The starting design is an antibody Fv set against a bacterial cinnamoyl ester hydrolase, or possibly one domain of it. Its heavy-chain and light-chain loops share a helical stretch of the target, and the light chain also reaches the neighbouring strands. Every structure and outcome here comes from computation, so treat them as plausible predictions that no experiment has checked.

Target sequence: MPDDVYAACCPCRDMLDLLANKWSALALGALEDGPRRFGSLRTRLEGISPKVLTVTLRKLEEHGLVTREVFAEVPLRVEYELTPLGRDACAPLAHLRTWVESNIHRFPAAA

Starting design: VH: EVQLVESGGGLVQPGGSLRLSCAASGYDFIYNSINWVRQAPGKGLEWMGWIRTYSGNTIYADSVKGRFTFSLDTSKSTAYLQMNSLRAEDTAVYYCARESGGSGLDYWGQGTLVTVSS VL: DIQMTQSPSSLSASVGDRVTITCKASQNVRSWLAWYQQKPGKAPKALIYSASTLQSGVPYRFSGSGSGTDFTLTISSLQPEDFATYYCQQYRSNRYTFGQGTKVEIK

Predicted starting complex, target first:
């Protein structure tokens, strides 16, 4: 099938759901500078629970946007890193983030 | 059609400075990174670093870190390479190349020659 | 940094020959390996990305294979326009590296 996000059967919708998720988008952005440990990501993503971060990173890894690497050290060092595809996805997400930040004053307050 | 055009190369004395331009067209400049790659006469390709056009974030190869600076003018879809404290070993053809994530350096400019000599 | 080593440094071949060039990484680069072609006096041209995927417009006589640390570029039947220098490049890390190049010359 052609890539048409408006078609109900389009697999693009699953990717859009992933990338439009707040924590997915922020996690990708936080990794743009290089690999990070779980704790560093959690500190950078203020307000995220460990459970939500774990699920977020697992989904990003499963979809080829992030890799997880374990270094045989004591204690074990685990780092997360963007794949080249994950690096590419950062650009449209940064544009969305910047647009929201620049225009937040134009949104009505919650009733 | 995607095009990258380098300019600003020339002859410069050791210790001098030079600014190269990389003008991009045929795509939305802010969605891809620009990489700088140089090639000394008769030698292979040397990666010098990249700049993310959407953020201005940079990484530099160790050989040029501290002496070279990447920058952007997004309104002109142009990346710049400021080279300072030039040395004879910086003599090379300088290329800019577009990076498409997952696809490597898919489009290259024609290159601009920088010659550093007394 | 991840070192990329190409073999051979140069080779001589005739039109119609099958040519194989190898590229070895000092660390695992998974499949994030590209190949470029450069003719004298010209800019590099992208041939292959993701180890085995042809860039648009690249003739099917070019193919790539490998993963991890060992990669191969193959030209199944060398044509006159294929005499050039070929480079591999890893883009797994944020600090990219090229192989030293392999020159393919007329025998």
């Amino acid at each position: 099938m052609p890539d048409d996000v408006y078609a109900a059967c389009c697999p693009c919708r699953d990717m859009l759901d992933l990338l439009a998720n707040k924590w997915s988008a922020l996690a990708l952005g936080a990794l743009e500078d290089g690999p990070r440990r779980f704790g560093s990501l959690r500190t950078r993503l203020e307000g995220i629970s460990p459970k939500v971060l774990t699920v977020t990173l697992r989904k990003l890894e499963e979809h080829g946007l992030v890799t997880r690497e374990v270094f045989a050290e004591v204690p074990l060092r685990v780092e997360y890193e963007l794949t080249p595809l994950g690096r590419d996805a950062c650009a449209p997400l940064a544009h969305l983030r910047t647009w929201v930040e620049s225009n937040i004053h134009r949104f009505p307050a919650a009733a | 059609e995607v095009q990258l055009v380098e300019s600003g190369g020339g002859l410069v004395q050791p210790g001098g400075s030079l600014r190269l331009s990389c003008a991009a067209s045929g795509y939305d400049f802010i969605y891809n990174s620009i990489n700088w790659v140089r090639q000394a006469p008769g030698k292979g390709l040397e990666w010098m670093g990249w700049i993310r056009t959407y953020s201005g974030n940079t990484i530099y190869a160790d050989s040029v870190k501290g002496r070279f600076t990447f920058s952007l003018d997004t309104s002109k879809s142009t990346a710049y390479l400021q080279m300072n404290s030039l040395r004879a070993e910086d003599t090379a053809v300088y290329y800019c190349a577009r990076e498409s994530g997952g696809s490597g350096l898919d489009y290259w400019g024609q290159g601009t020659l920088v010659t550093v000599s007394s | 940094d991840i070192q990329m080593t190409q073999s051979p440094s140069s080779l001589s071949a005739s039109v119609g020959d099958r040519v194989t060039i190898t590229c070895k990484a000092s660390q695992n680069v998974r499949s994030w390996l590209a190949w470029y072609q450069q003719k004298p006096g010209k800019a590099p041209k992208a041939l292959i990305y993701s180890a085995s995927t042809l860039q648009s417009g690249v003739p099917y006589r070019f193919s790539g294979s490998g993963s991890g640390t060992d990669f191969t570029l193959t030209i199944s039947s060398l044509q006159p326009e294929d005499f050039a220098t070929y480079y591999c490049q890893q883009y797994r890390s944020n600090r990219y590296t090229f192989g030293q190049g392999t020159k393919v010359e007329i025998k």

Residues are numbered sequentially along each chain, not by an antibody convention. On the heavy-chain side, Ile30, Tyr31 and Tyr54 gather around the target's helix from Cys90 to His95. Heavy-chain Tyr54 also hydrogen-bonds to target Glu32, and the backbone of heavy-chain Gly101 bonds to target Asp88. Heavy-chain Arg52 lies near the target's Arg87, which carries the same charge.

Light-chain Tyr91, Arg92 and Asn94 all hydrogen-bond to that same Arg87, and Arg92 forms a salt bridge with target Glu69. Light-chain Trp32 rests against the target's Thr83 and Pro84, and light-chain Arg30 against its Thr67. Each round changes the running best and is compared with it.

## Round 1: light-chain N94Q

Q: What happens when light-chain Asn94, in CDR-L3, is lengthened to glutamine?

A: N94Q comes out ahead in the prediction and becomes the running best. Asparagine hydrogen-bonds to the target's Arg87. Glutamine instead lies against Arg87 and bonds to the backbone of target Glu32. The extra methylene probably lets the same amide group reach a new partner while staying in touch with the old one.

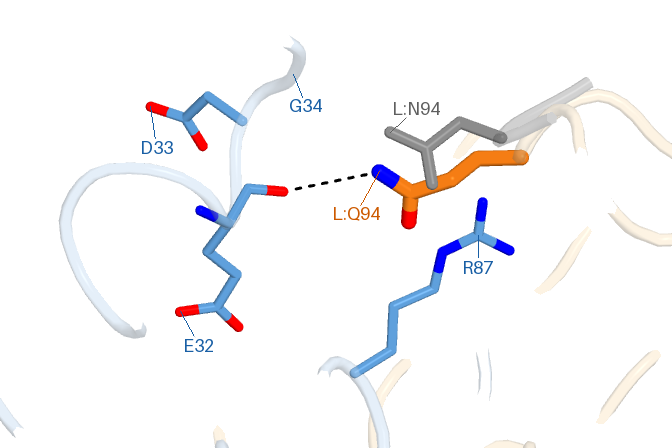
Light-chain N94Q near target Glu32, Asp33, Gly34 and Arg87, with the old side chain in gray, the new one in orange and target residues in blue. The close-ups each come from a single predicted structure, whose polar contacts are dashed; the text counts only contacts that most of the models share.

## Round 2: heavy-chain I30G

Q: What does removing the side chain of heavy-chain Ile30, in CDR-H1, do?

A: Predicted binding is improved, and I30G is carried forward. Isoleucine leans on the target's His95 and hydrogen-bonds to it through the backbone. Glycine keeps only the bond, and elsewhere light-chain Trp32 loses a contact with target Thr67. Lost contacts do not explain a gain, but the loop may settle more easily without a branched side chain here.

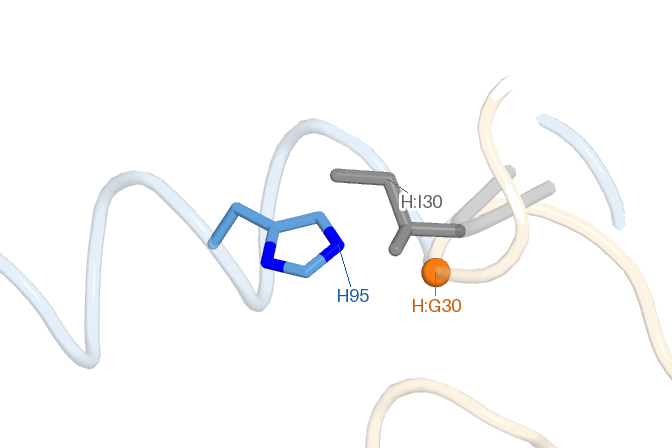
Heavy-chain I30G beside target His95.

## Round 3: heavy-chain G30S

Q: How does serine compare with the new glycine at heavy-chain position 30?

A: G30S leaves predicted binding essentially unchanged, so glycine stays. The backbone bond to target His95 persists, and light-chain Trp32 regains its contact with target Thr67. Since serine does about as well, small size may matter more here than glycine's unusual flexibility.

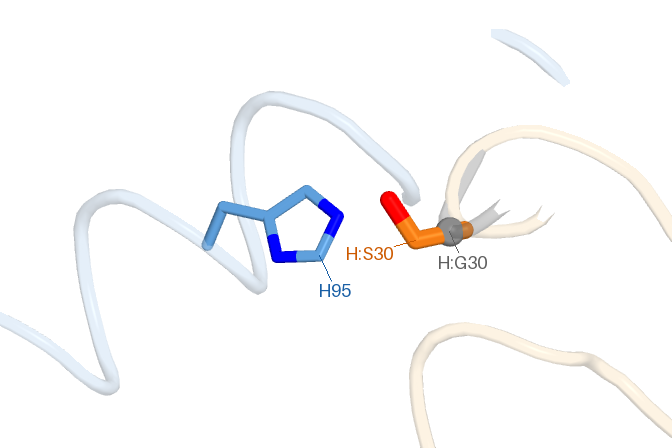
Heavy-chain G30S beside target His95.

## Round 4: heavy-chain R52Y

Q: How does the design fare with tyrosine in place of heavy-chain Arg52, in CDR-H2?

A: R52Y falls far behind in the prediction and is dropped. The arginine only grazes the target's Glu32 and Arg87, so it looks dispensable. Yet the tyrosine variant cannot be placed reliably on the target, which leaves no new contacts to interpret. The old ones do not account for so large a loss.

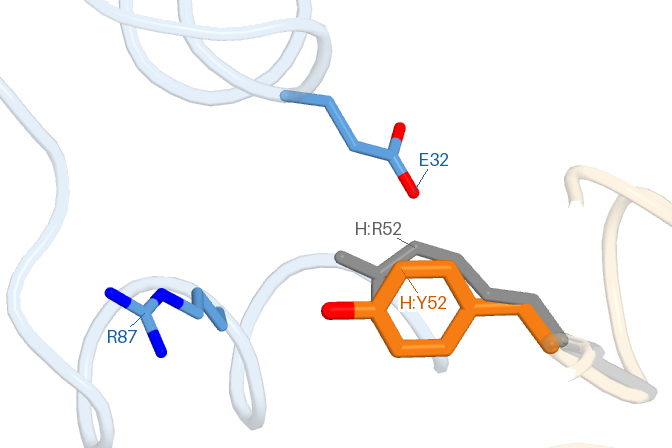
Heavy-chain R52Y, with the variant laid onto the earlier design's pose, near target Glu32 and Arg87.

## Round 5: heavy-chain R52H

Q: And what about histidine, a smaller ring, at heavy-chain position 52?

A: With R52H, predicted binding is again greatly reduced, and arginine stays. This variant's position on the target is also uncertain. Histidine is shorter than arginine and usually neutral, so both swaps give up reach and charge. Arginine may use these to organize the binder's own loops, though that is only a guess.

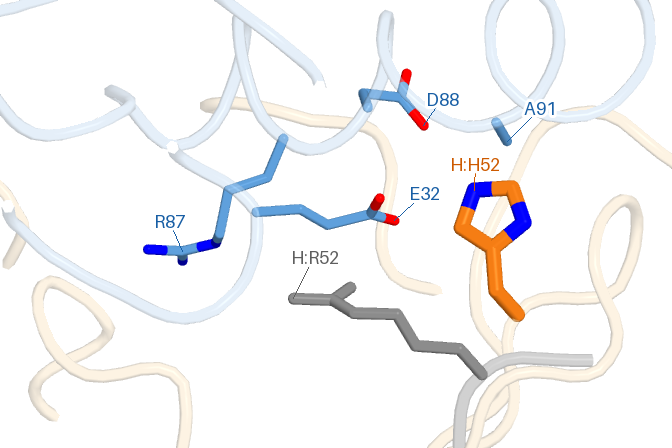
Heavy-chain R52H near target Glu32, Arg87, Asp88 and Ala91.

## Round 6: light-chain S31E and S93R

Q: What follows when light-chain Ser31, in CDR-L1, becomes glutamate and light-chain Ser93, in CDR-L3, becomes arginine?

A: The pair comes out ahead in the prediction, and both swaps join the running best. Light-chain position 31 has no lasting contact with the target before or after. At position 93, serine merely brushes target Arg87, whereas arginine forms salt bridges with target Glu69 and Glu81. Light-chain Trp32 also touches target Thr67 again.

A long, positive side chain suits these acidic strand residues, which makes S93R the likelier contributor. The swaps arrive together, however, so neither can be credited alone.

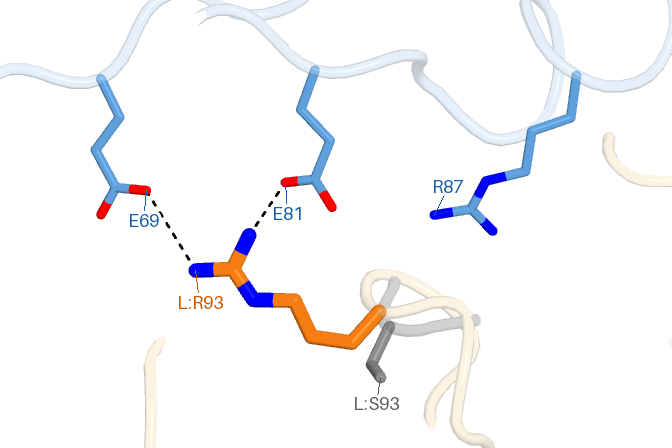
Light-chain S93R near target Glu69, Glu81 and Arg87.

## Round 7: heavy-chain G30N and R52Q

Q: What is the effect of placing asparagine at heavy-chain position 30 and glutamine at heavy-chain position 52?

A: This combination lands far behind in the prediction, and neither swap is kept. Asn30 lacks the backbone bond that glycine makes to target His95. Gln52 touches target Ala91 and removes the positive charge near target Arg87. Elsewhere, heavy-chain Gly102 loses its backbone bond to target Asp88, while light-chain Arg92 gains a salt bridge with target Glu81.

The heavy chain's lost backbone bonds may outweigh the gains. The result fits the earlier losses at position 52, but either swap could be responsible.

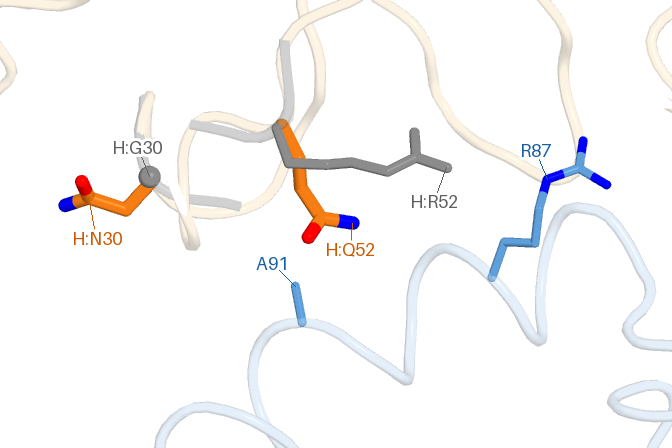
Heavy-chain R52Q and G30N, with the old binder laid onto the new pose, near target Arg87 and Ala91.

## Round 8: heavy-chain Y31F

Q: What changes when heavy-chain Tyr31, in CDR-H1, loses its hydroxyl?

A: Predicted binding holds about level with Y31F, and the running best keeps tyrosine. Both rings sit against the target's Ala91, Pro92 and His95. This largely nonpolar patch of helix appears to need the ring's surface and to gain little from the hydroxyl.

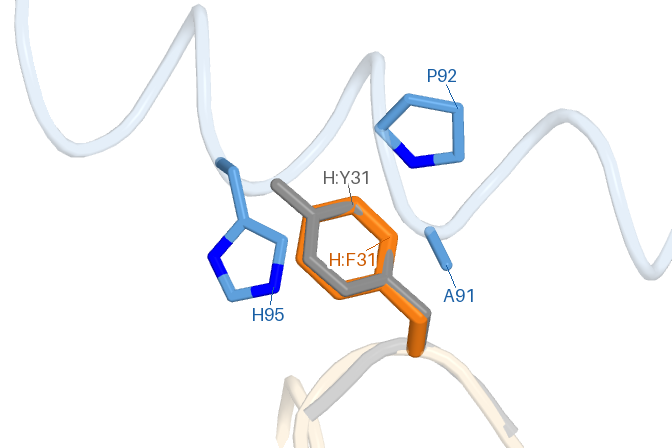
Heavy-chain Y31F beside target Ala91, Pro92 and His95.

## Round 9: heavy-chain Y54F and S100F

Q: How do phenylalanines fare at heavy-chain Tyr54, in CDR-H2, and Ser100, in CDR-H3?

A: Together they reduce predicted binding and are set aside. Phe54 still nestles against the target's Glu32, Cys90, Ala91, Ala94 and His95, but it cannot make tyrosine's hydrogen bond to Glu32. Phe100, like the serine before it, only skims target Asp88.

The surroundings shift too. Heavy-chain Ser55 and Asn57 now bond to target Glu32, heavy-chain Arg52 leans on target Arg87, and light-chain Gln94 loses its bond to the Glu32 backbone. The missing hydroxyl is a plausible cause, but the bulk added at position 100 cannot be ruled out.

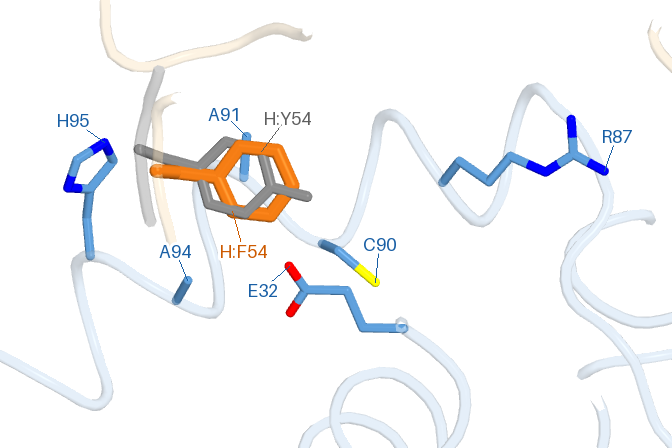
Heavy-chain Y54F among target Glu32, Arg87, Cys90, Ala91, Ala94 and His95.

## Round 10: light-chain R93K

Q: How does lysine compare with arginine at light-chain position 93?

A: R93K roughly ties in the prediction, so arginine remains. Lysine lies along target Glu81 and keeps that salt bridge, though it gives up the one to target Glu69. A positive charge that reaches Glu81 seems to be enough.

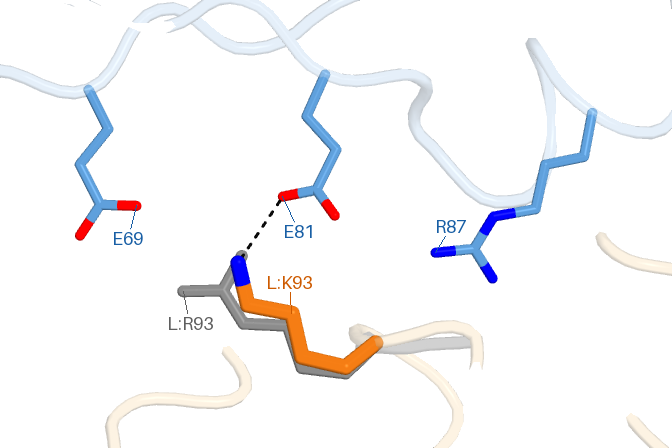
Light-chain R93K near target Glu69, Glu81 and Arg87.

## Round 11: light-chain Y91F

Q: What happens when light-chain Tyr91, in CDR-L3, becomes phenylalanine?

A: Y91F comes out behind in the prediction and is not kept. The ring still meets target Pro84, and the backbone still bonds to target Arg87. Nearby, light-chain Gln94 trades its contact with Arg87 for one with target Asp33, and light-chain Arg92 adds a salt bridge to target Glu81. The residue's own contacts do not explain the loss, so the hydroxyl may help hold the loop in position.

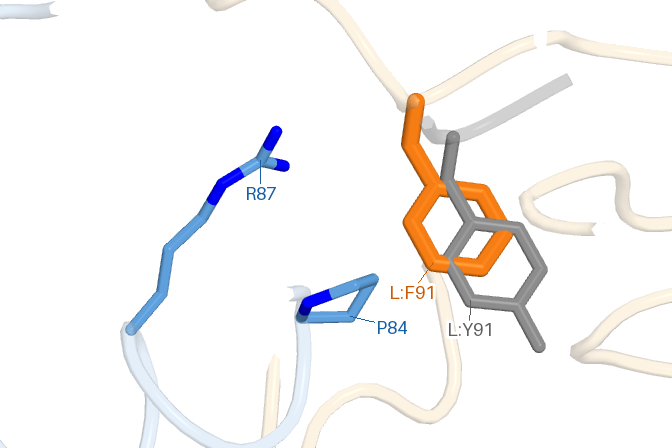
Light-chain Y91F beside target Pro84 and Arg87.

## Round 12: light-chain R93E

Q: What does reversing the charge at light-chain position 93 do?

A: Predicted binding is sharply reduced, and R93E is discarded. The salt bridges with target Glu69 and Glu81 disappear, leaving only a glancing contact with target Arg87. Those acidic residues probably repel the new glutamate. Taken with the lysine result, this points to charge as the main requirement here.

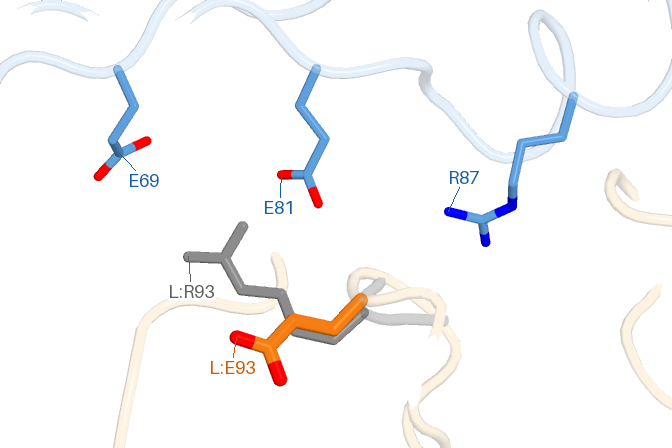
Light-chain R93E near target Glu69, Glu81 and Arg87.

## Round 13: heavy-chain R52M

Q: How does methionine, long and flexible but uncharged, do in place of heavy-chain Arg52?

A: R52M trails the running best by a wide margin in the prediction, so arginine stays. Methionine removes the like charge near target Arg87 but finds no stable contact of its own, while light-chain Tyr96 gains a hydrogen bond to Arg87. Flexibility and length are apparently not enough. Every replacement tried here lacks arginine's charged tip, yet the contacts do not reveal why that should matter.

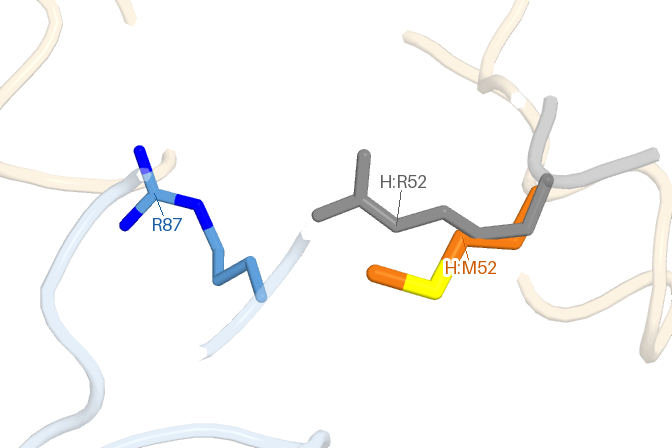
Heavy-chain R52M near target Arg87.

## Round 14: heavy-chain S100D

Q: What comes of changing heavy-chain Ser100, in CDR-H3, to aspartate?

A: S100D reduces predicted binding and is left out. Serine makes only slight contact with the target's Asp88, whereas aspartate puts a second negative charge close to it. Repulsion is the likely cost, right beside where the loop's backbone bonds to that residue.

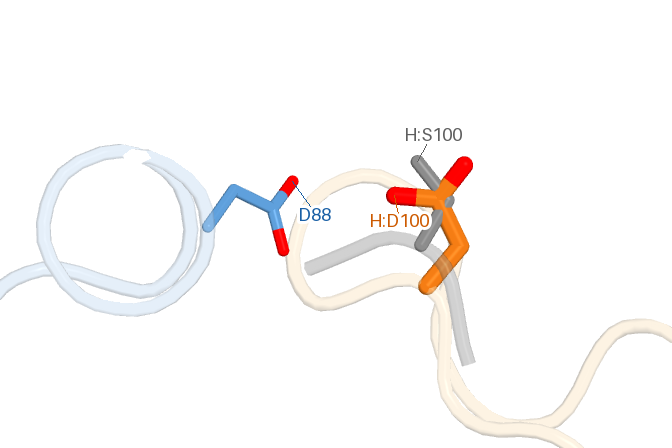
Heavy-chain S100D beside target Asp88.

## Round 15: light-chain R92P

Q: What is the result of putting proline in place of light-chain Arg92, in CDR-L3?

A: The prediction puts R92P far behind, and the running best stands. The backbone bond to target Arg87 survives, but this position's salt bridge to target Glu69 is gone. Light-chain Arg30 pairs with Glu69 instead, and light-chain Trp32 loses touch with target Thr67. The substitute salt bridge apparently does not compensate, and proline's rigid ring may also strain the loop.

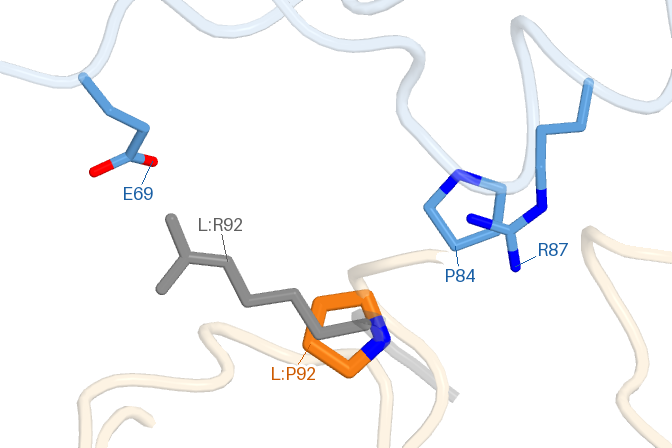
Light-chain R92P near target Glu69, Pro84 and Arg87.

## The resulting design

The overall best is the design from round 6, carrying heavy-chain I30G and light-chain S31E, S93R and N94Q. It comes out far ahead of the starting design in the prediction, although confidence in its modelled interface is only moderate.

Final design: VH: EVQLVESGGGLVQPGGSLRLSCAASGYDFGYNSINWVRQAPGKGLEWMGWIRTYSGNTIYADSVKGRFTFSLDTSKSTAYLQMNSLRAEDTAVYYCARESGGSGLDYWGQGTLVTVSS VL: DIQMTQSPSSLSASVGDRVTITCKASQNVREWLAWYQQKPGKAPKALIYSASTLQSGVPYRFSGSGSGTDFTLTISSLQPEDFATYYCQQYRRQRYTFGQGTKVEIK

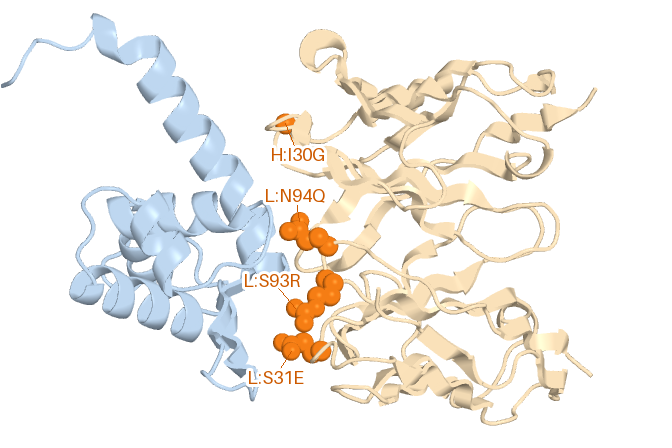
The whole final complex, with the target in pale blue, the binder in pale orange and the side chains that differ from the start as orange spheres.

## What this target wants

On the light chain, the predictions favor positive charge facing the target's Glu69 and Glu81: arginine at position 92, and arginine or lysine at 93. They also favor glutamine at 94, reaching the backbone of target Glu32, and tyrosine at 91, against target Pro84. Light-chain Arg30 and Trp32 contact the target too, but are untested.

On the heavy chain, the predictions favor a small residue at position 30 and an aromatic ring at 31, beside the target's Ala91, Pro92 and His95. Tyrosine is the safer choice at 54, where it covers the helix and bonds to target Glu32. Heavy-chain Gly101 and Gly102 supply backbone bonds to target Asp88, and Arg52 is best kept despite its sparse contacts and its like-charged neighbour.

The predictions argue against acidic side chains at light-chain 93 or heavy-chain 100, proline at light-chain 92, and removing the hydroxyl from light-chain Tyr91. They also disfavor every replacement tried for heavy-chain Arg52.